Researcher: A tryptophan on an arginine-rich helix marks this site on UPF0102 protein HYY90_01705, from unclassified Candidatus Omnitrophota. The binder is a nanobody, and numbering is sequential along each chain.

Target: MATEPQRRLNGRTSSRQQLGARSEELAARVLTSRGYRIAARNVRYPVGELDLVAWDGDTLCFVEVRATSSSQWGGGLASITPDKRRRLIRAARWYLARGAEPPREVRFDVVAIQWDVPASPTSELVQGAFTAD

Starting nanobody: QVQLVESGGALVQPGGSLRLSCAASGFTSSIEVVRWYRQAPGKEREWVAGIIIGSDYTSYEDSVEGRFTISRDDARNTVYLQMNSLKPEDTAVYYCAAYASTPSRINRFYWGQGTQVTVSS

This is the structural model for those sequences.
């Protein structure tokens, strides 16, 4: 019983998946409006995943997309747990072990998106949200 | 001063072997990723191989896979590129590049000056 209507009735997973996809699309638009060039999306490795990889000039940025439908905000929306940070850093290293275009610098950015008004979400780009060390 | 120094470049005959070294000094933080690049006369620099320090992950450009092996000596803080079955097309200046974080939290790639490999009769 996994029809589309049934999935909407069990809606948290479907709503979260839809929110995730919408959030990543919005984040990509935020980045390109700021002059970034998207290099990759949804990169998966055994050690972790990368939401967006994008160039900000000569800086290669690993961009984590964070989203909530709650009106609660705080430093936590832009902040990353230690475990998530470790997984992002591991996945970034796998990405960095190859590639034709060498970055000069590397940075970890966050796009935080708040869907408390679904037709008018707010977003924040936090450049250099954390470092690998 | 942070420095990467490549060595081991030489003139070798086709079919020969050569081991390049990339020695790191002056780093205050751990090197995390090392890549080898090469640049032949009149061509763009191309990626050759990469290694993640502290893991078994290595990667290679298609034309060198099976012939080249990247490895590390942790005690010497040195990365090697073992090149076997060398061909004239492998003639190039070889560069290492290392990704490392600094105390100032800036993550960047550092480059060596290069070592010349010539494969010729």

Modeller: All the structures and outcomes here are computed from models of the interface, not measured.

Researcher: In the nanobody's CDR3, F109 rests against target L96 and P103 and forms a backbone hydrogen bond with R104. What does F109->Y do?

Modeller: Predicted affinity falls sharply, and the mutant has no reliable pose. The added hydroxyl may be too polar or bulky for this nonpolar spot.

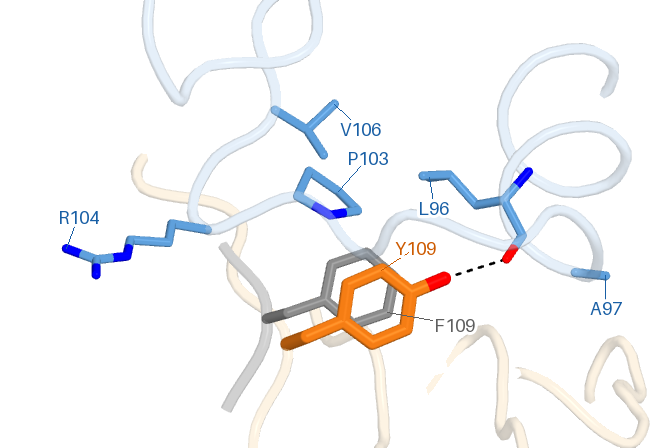
F109->Y near target L96, P103 and R104, with the old side chain gray, the new one orange and target residues blue. Throughout, dashed lines are the polar contacts of just the one model drawn; only those that persist from model to model count as bonds in the text.

Researcher: V33 in CDR1 touches R93, L96 and A97 on the target helix. What about V33->Q?

Modeller: There is a large fall in predicted affinity, with no dependable placement. A longer, polar side chain probably fits poorly this close to the helix.

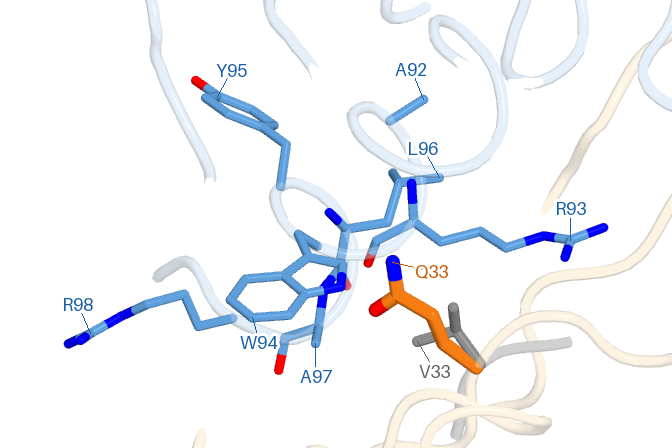
V33->Q overlaid on the starting pose, near target R93, L96 and A97.

Researcher: And S101->F, where the CDR3 serine grazes target D133?

Modeller: Predicted affinity falls. The ring lies against target A132, but nanobody I106 and R108 lose their packing with target E105, suggesting that it displaces the loop.

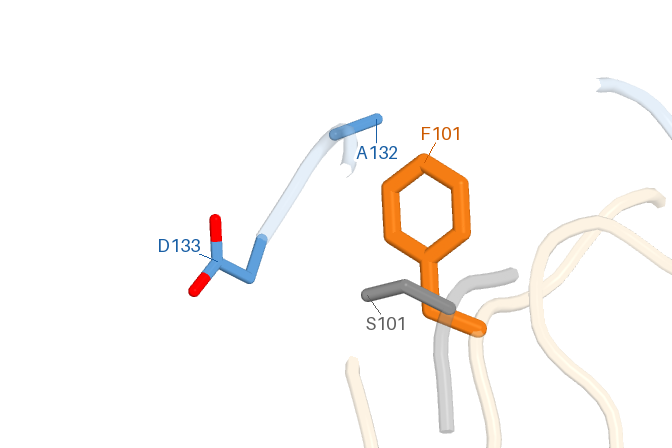
S101->F beside target A132 and D133.

Researcher: Back at F109, against target L96, P103 and R104, what does F109->L give?

Modeller: Predicted affinity rises, and this becomes the working design. Leucine keeps the backbone bond and nestles against target P102 and R104. Nanobody Y99 gains packing and a hydrogen bond with target P103, and nanobody R105 bonds to target A129, though nanobody R108 loses packing with target E105. A smaller hydrophobic residue may let CDR3 settle better.

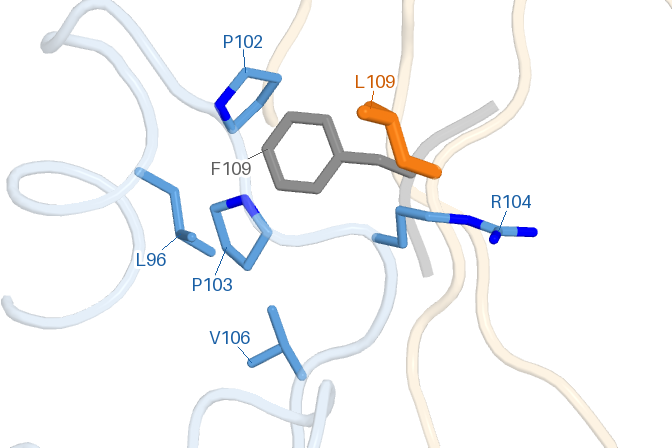
F109->L among target L96, P102, P103 and R104.

Researcher: S29 in CDR1 only brushes target D133. How does S29->D fare?

Modeller: Predicted affinity falls steeply, leaving the pose uncertain. Repulsion between the two aspartates is a plausible cause.

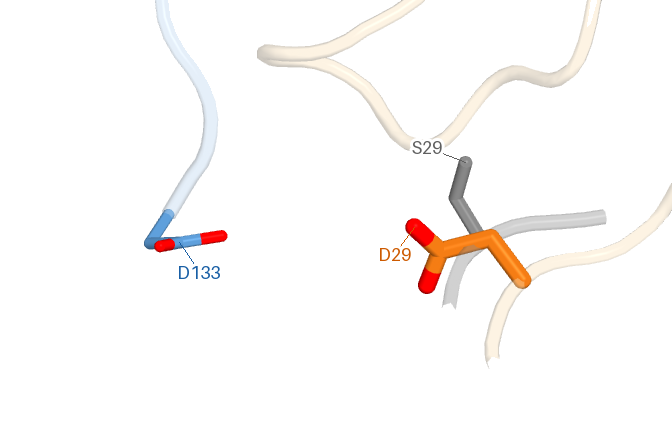
S29->D near target D133.

Researcher: Nanobody L109 now touches target P102 and R104. What about L109->A?

Modeller: The result is a large fall in predicted affinity, and no trustworthy pose. A methyl group is probably too small to fill leucine's space.

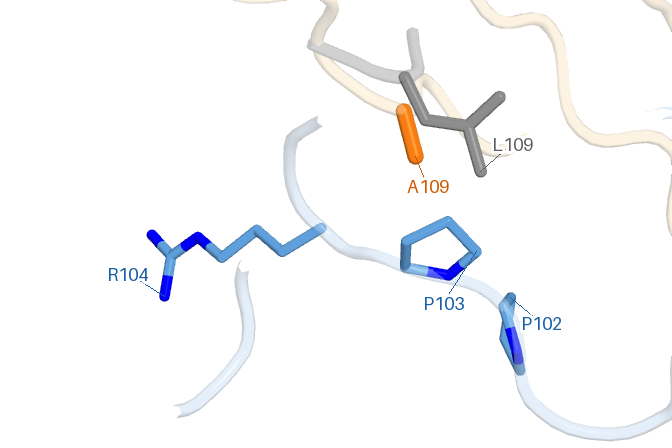
L109->A beside target P102, P103 and R104.

Researcher: Y57 in CDR2 lies against the target's tryptophan, W94, and A97, and hydrogen-bonds to R98. What happens with Y57->F?

Modeller: Predicted affinity holds about level, so the working design keeps tyrosine. Phenylalanine packs against all three residues, and nanobody R105 gains packing with target G128. The hydroxyl appears dispensable.

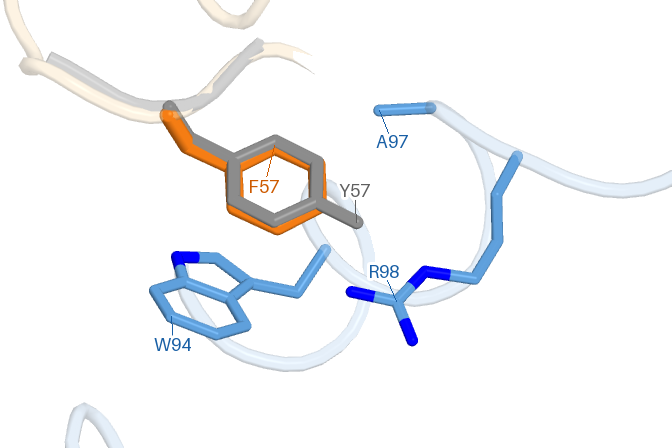
Y57->F with target W94, A97 and R98.

Researcher: Also in CDR2, I52 contacts target R93, W94 and A97. And I52->V?

Modeller: Predicted affinity falls. Valine keeps R93 and W94 but misses A97, while nanobody W111 loses target P102. Isoleucine's extra carbon seems to help cover the helix.

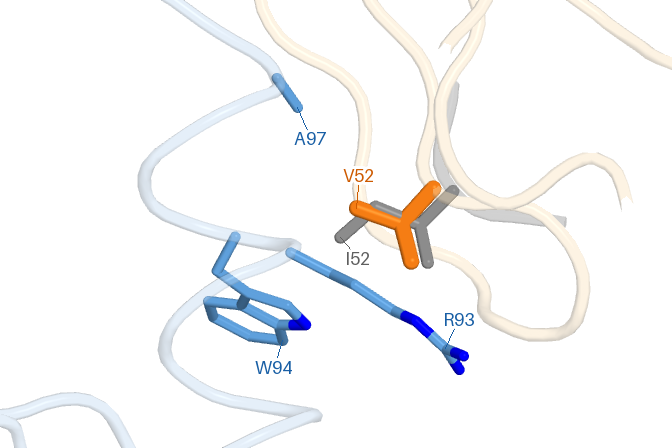
I52->V facing target R93, W94 and A97.

Researcher: In the working design, I106 of CDR3 sits against E105 and R107 on a target strand. What does I106->Y do?

Modeller: It brings a fall in predicted affinity. Tyrosine keeps both contacts, reaches target T59 and hydrogen-bonds to R107, so the contacts don't explain the loss.

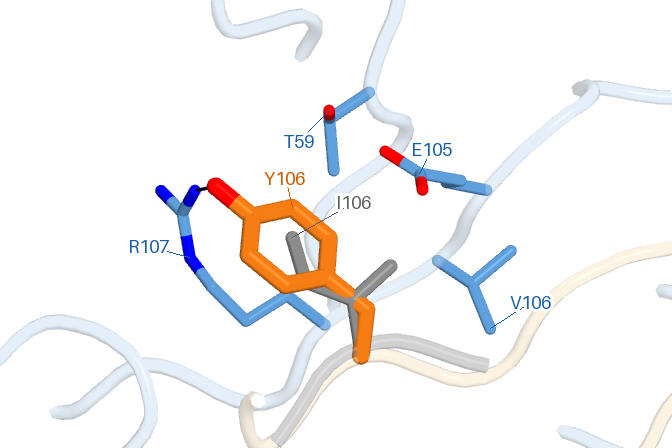
I106->Y near target T59, E105 and R107.

Researcher: Nanobody R108 forms a salt bridge with target E105. What about R108->Y?

Modeller: Predicted affinity falls. The ring leans on target R104 and E105, but probably cannot make up for the charge pair. Nanobody R105 also loses its bonds to the backbone of target G128 and A129, and nanobody Y99 leaves target V106.

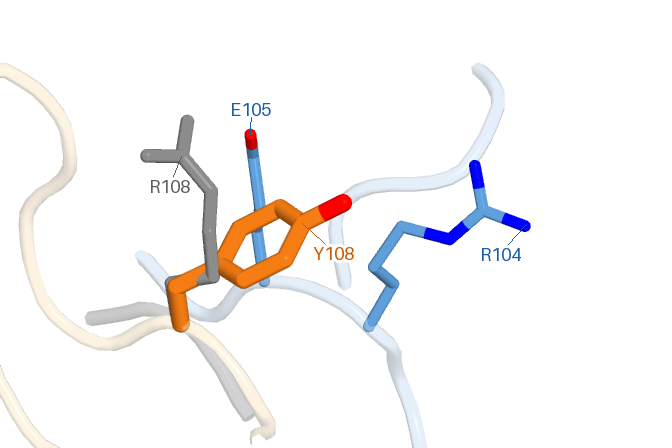
R108->Y beside target R104 and E105.

Researcher: Y99 in CDR3 touches target L96, P103 and V106 and hydrogen-bonds to the P103 backbone. How does Y99->I fare?

Modeller: Predicted affinity falls a long way. Of those contacts, isoleucine retains only L96. It likely lacks the reach to span this hydrophobic patch, and its side chain cannot hydrogen-bond.

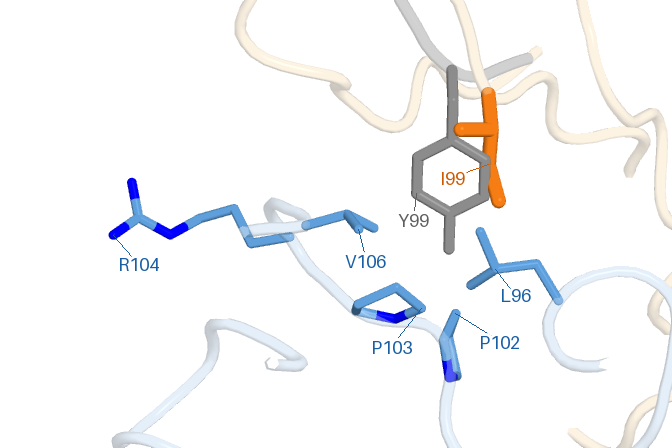
Y99->I among target L96, P103 and V106.

Researcher: And Y99->F, starting from those same contacts?

Modeller: Predicted affinity falls, though less than with isoleucine. The ring still touches all three residues, but the bond to P103 is gone, and nanobody R105 loses contacts with target G128, A129 and T131. Together, the two mutants suggest that both ring and hydroxyl contribute.

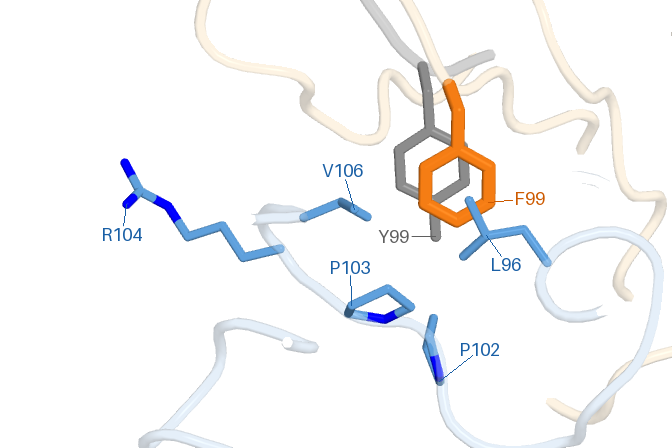
Y99->F among target L96, P103 and V106.

Researcher: What does L109->H do, where leucine meets target P102 and R104?

Modeller: Predicted affinity falls heavily, and the mutant cannot be placed with confidence. Histidine is probably too polar here, consistent with the tyrosine result.

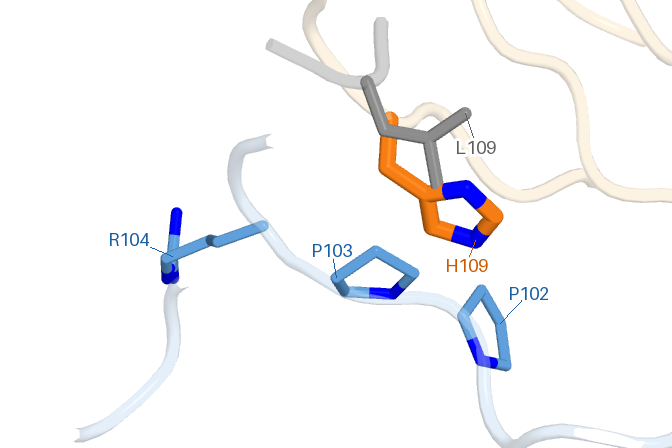
L109->H next to target P102, P103 and R104.

Researcher: Nanobody N107 pairs backbone to backbone with target V106. What about N107->L?

Modeller: Predicted affinity rises, and the mutation joins F109->L in the working design. Leucine keeps the backbone bond and adds packing against V106, whose nonpolar side chain likely suits it better than an amide. Elsewhere, nanobody E32 shifts its packing from target R93 to A132, while nanobody Y99 and W111 lose target V106 and P102, respectively.

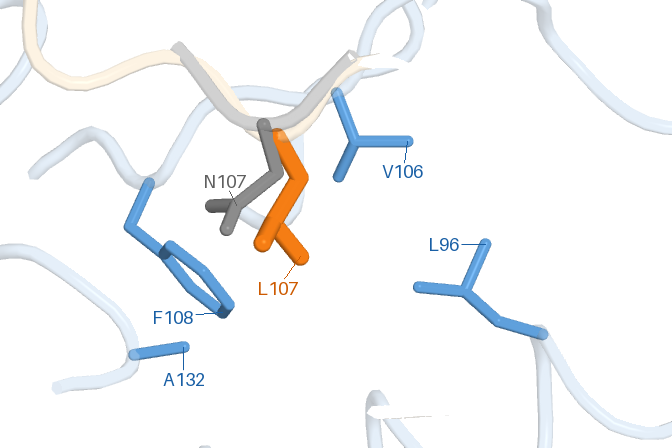
N107->L among target L96, V106, F108 and A132.

Researcher: Nanobody R105 bonds to the backbone of target G128 and A129 and lies along F130 and T131. What follows from R105->G?

Modeller: A fall in predicted affinity. Glycine merely skims target T131 and A132, and nanobody E32 loses its contact with A132. Arginine's long side chain seems to tether this target loop.

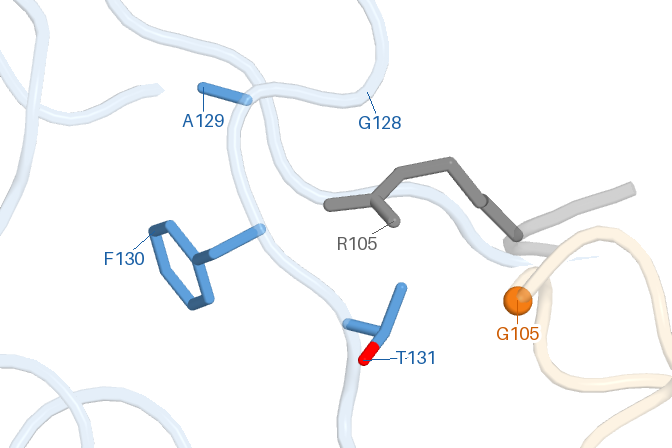
R105->G beside target G128, A129, F130 and T131.

Researcher: S30 in CDR1 makes marginal contact with target D133. And S30->G?

Modeller: Predicted affinity is essentially unchanged, and serine stays. Glycine has no consistent target contact, while nanobody Y99 regains target V106. This serine probably contributes little.

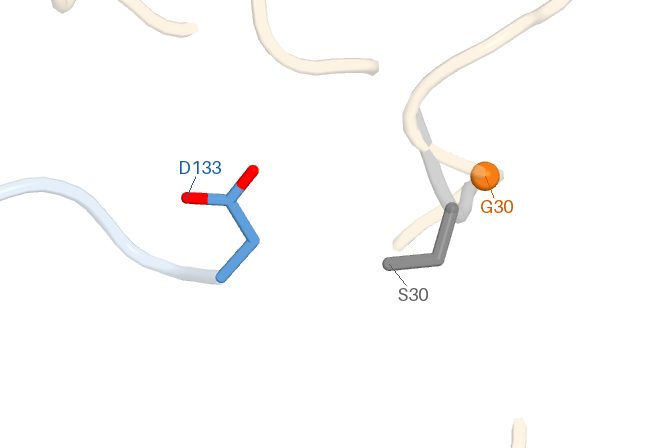
S30->G near target D133.

Researcher: G50 in CDR2 scarcely reaches target A97. What does G50->W do?

Modeller: Predicted affinity falls. Tryptophan presses against A97 and bonds to its backbone, but nanobody R35 loses its bond to target R98, and nanobody W47 and E32 lose target G99 and A132, respectively. The bulky ring may disturb more than it adds.

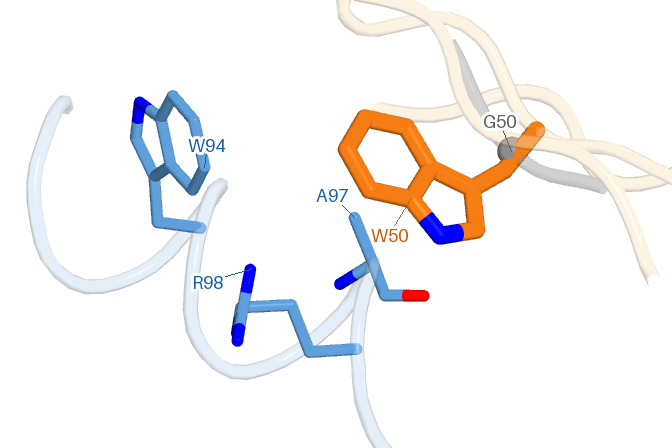
G50->W facing target W94, A97 and R98.

Researcher: Which design comes out best overall?

Modeller: The one carrying F109->L and N107->L, with predicted affinity far above the start and a confidently modelled interface.

Final nanobody: QVQLVESGGALVQPGGSLRLSCAASGFTSSIEVVRWYRQAPGKEREWVAGIIIGSDYTSYEDSVEGRFTISRDDARNTVYLQMNSLKPEDTAVYYCAAYASTPSRILRLYWGQGTQVTVSS

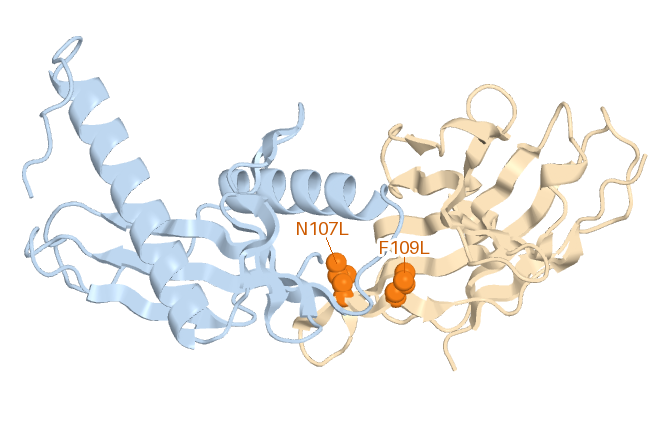
The final complex, with the target pale blue, the nanobody pale orange and the side chains from F109->L and N107->L as orange spheres.

Researcher: So what does this target want from a binder?

Modeller: The predictions favor a CDR3 that pairs its backbone with target R104 and V106, with leucines at nanobody positions 107 and 109. Position 109 appears to need a medium-sized hydrophobic residue: phenylalanine is tolerated, while alanine, histidine and tyrosine fare far worse. Nearby, the preferred binder residues are tyrosine at 99 for its ring and hydroxyl, isoleucine at 106, arginine at 108 for target E105, and arginine at 105 for the target loop from G128 to T131.

Against the target helix, they favor nonpolar cover from the nanobody: compact V33, the reach of I52, and either tyrosine or phenylalanine at 57. Nanobody E32 pairs with target R93, and nanobody R35 and S59 bond to the target backbone, though no mutant tests those three.

They argue against large aromatics at binder positions 50, 101 and 106, glutamine at 33, and a negative charge at 29 near target D133. Added contacts alone do not ensure higher predicted affinity, especially when neighbors lose theirs.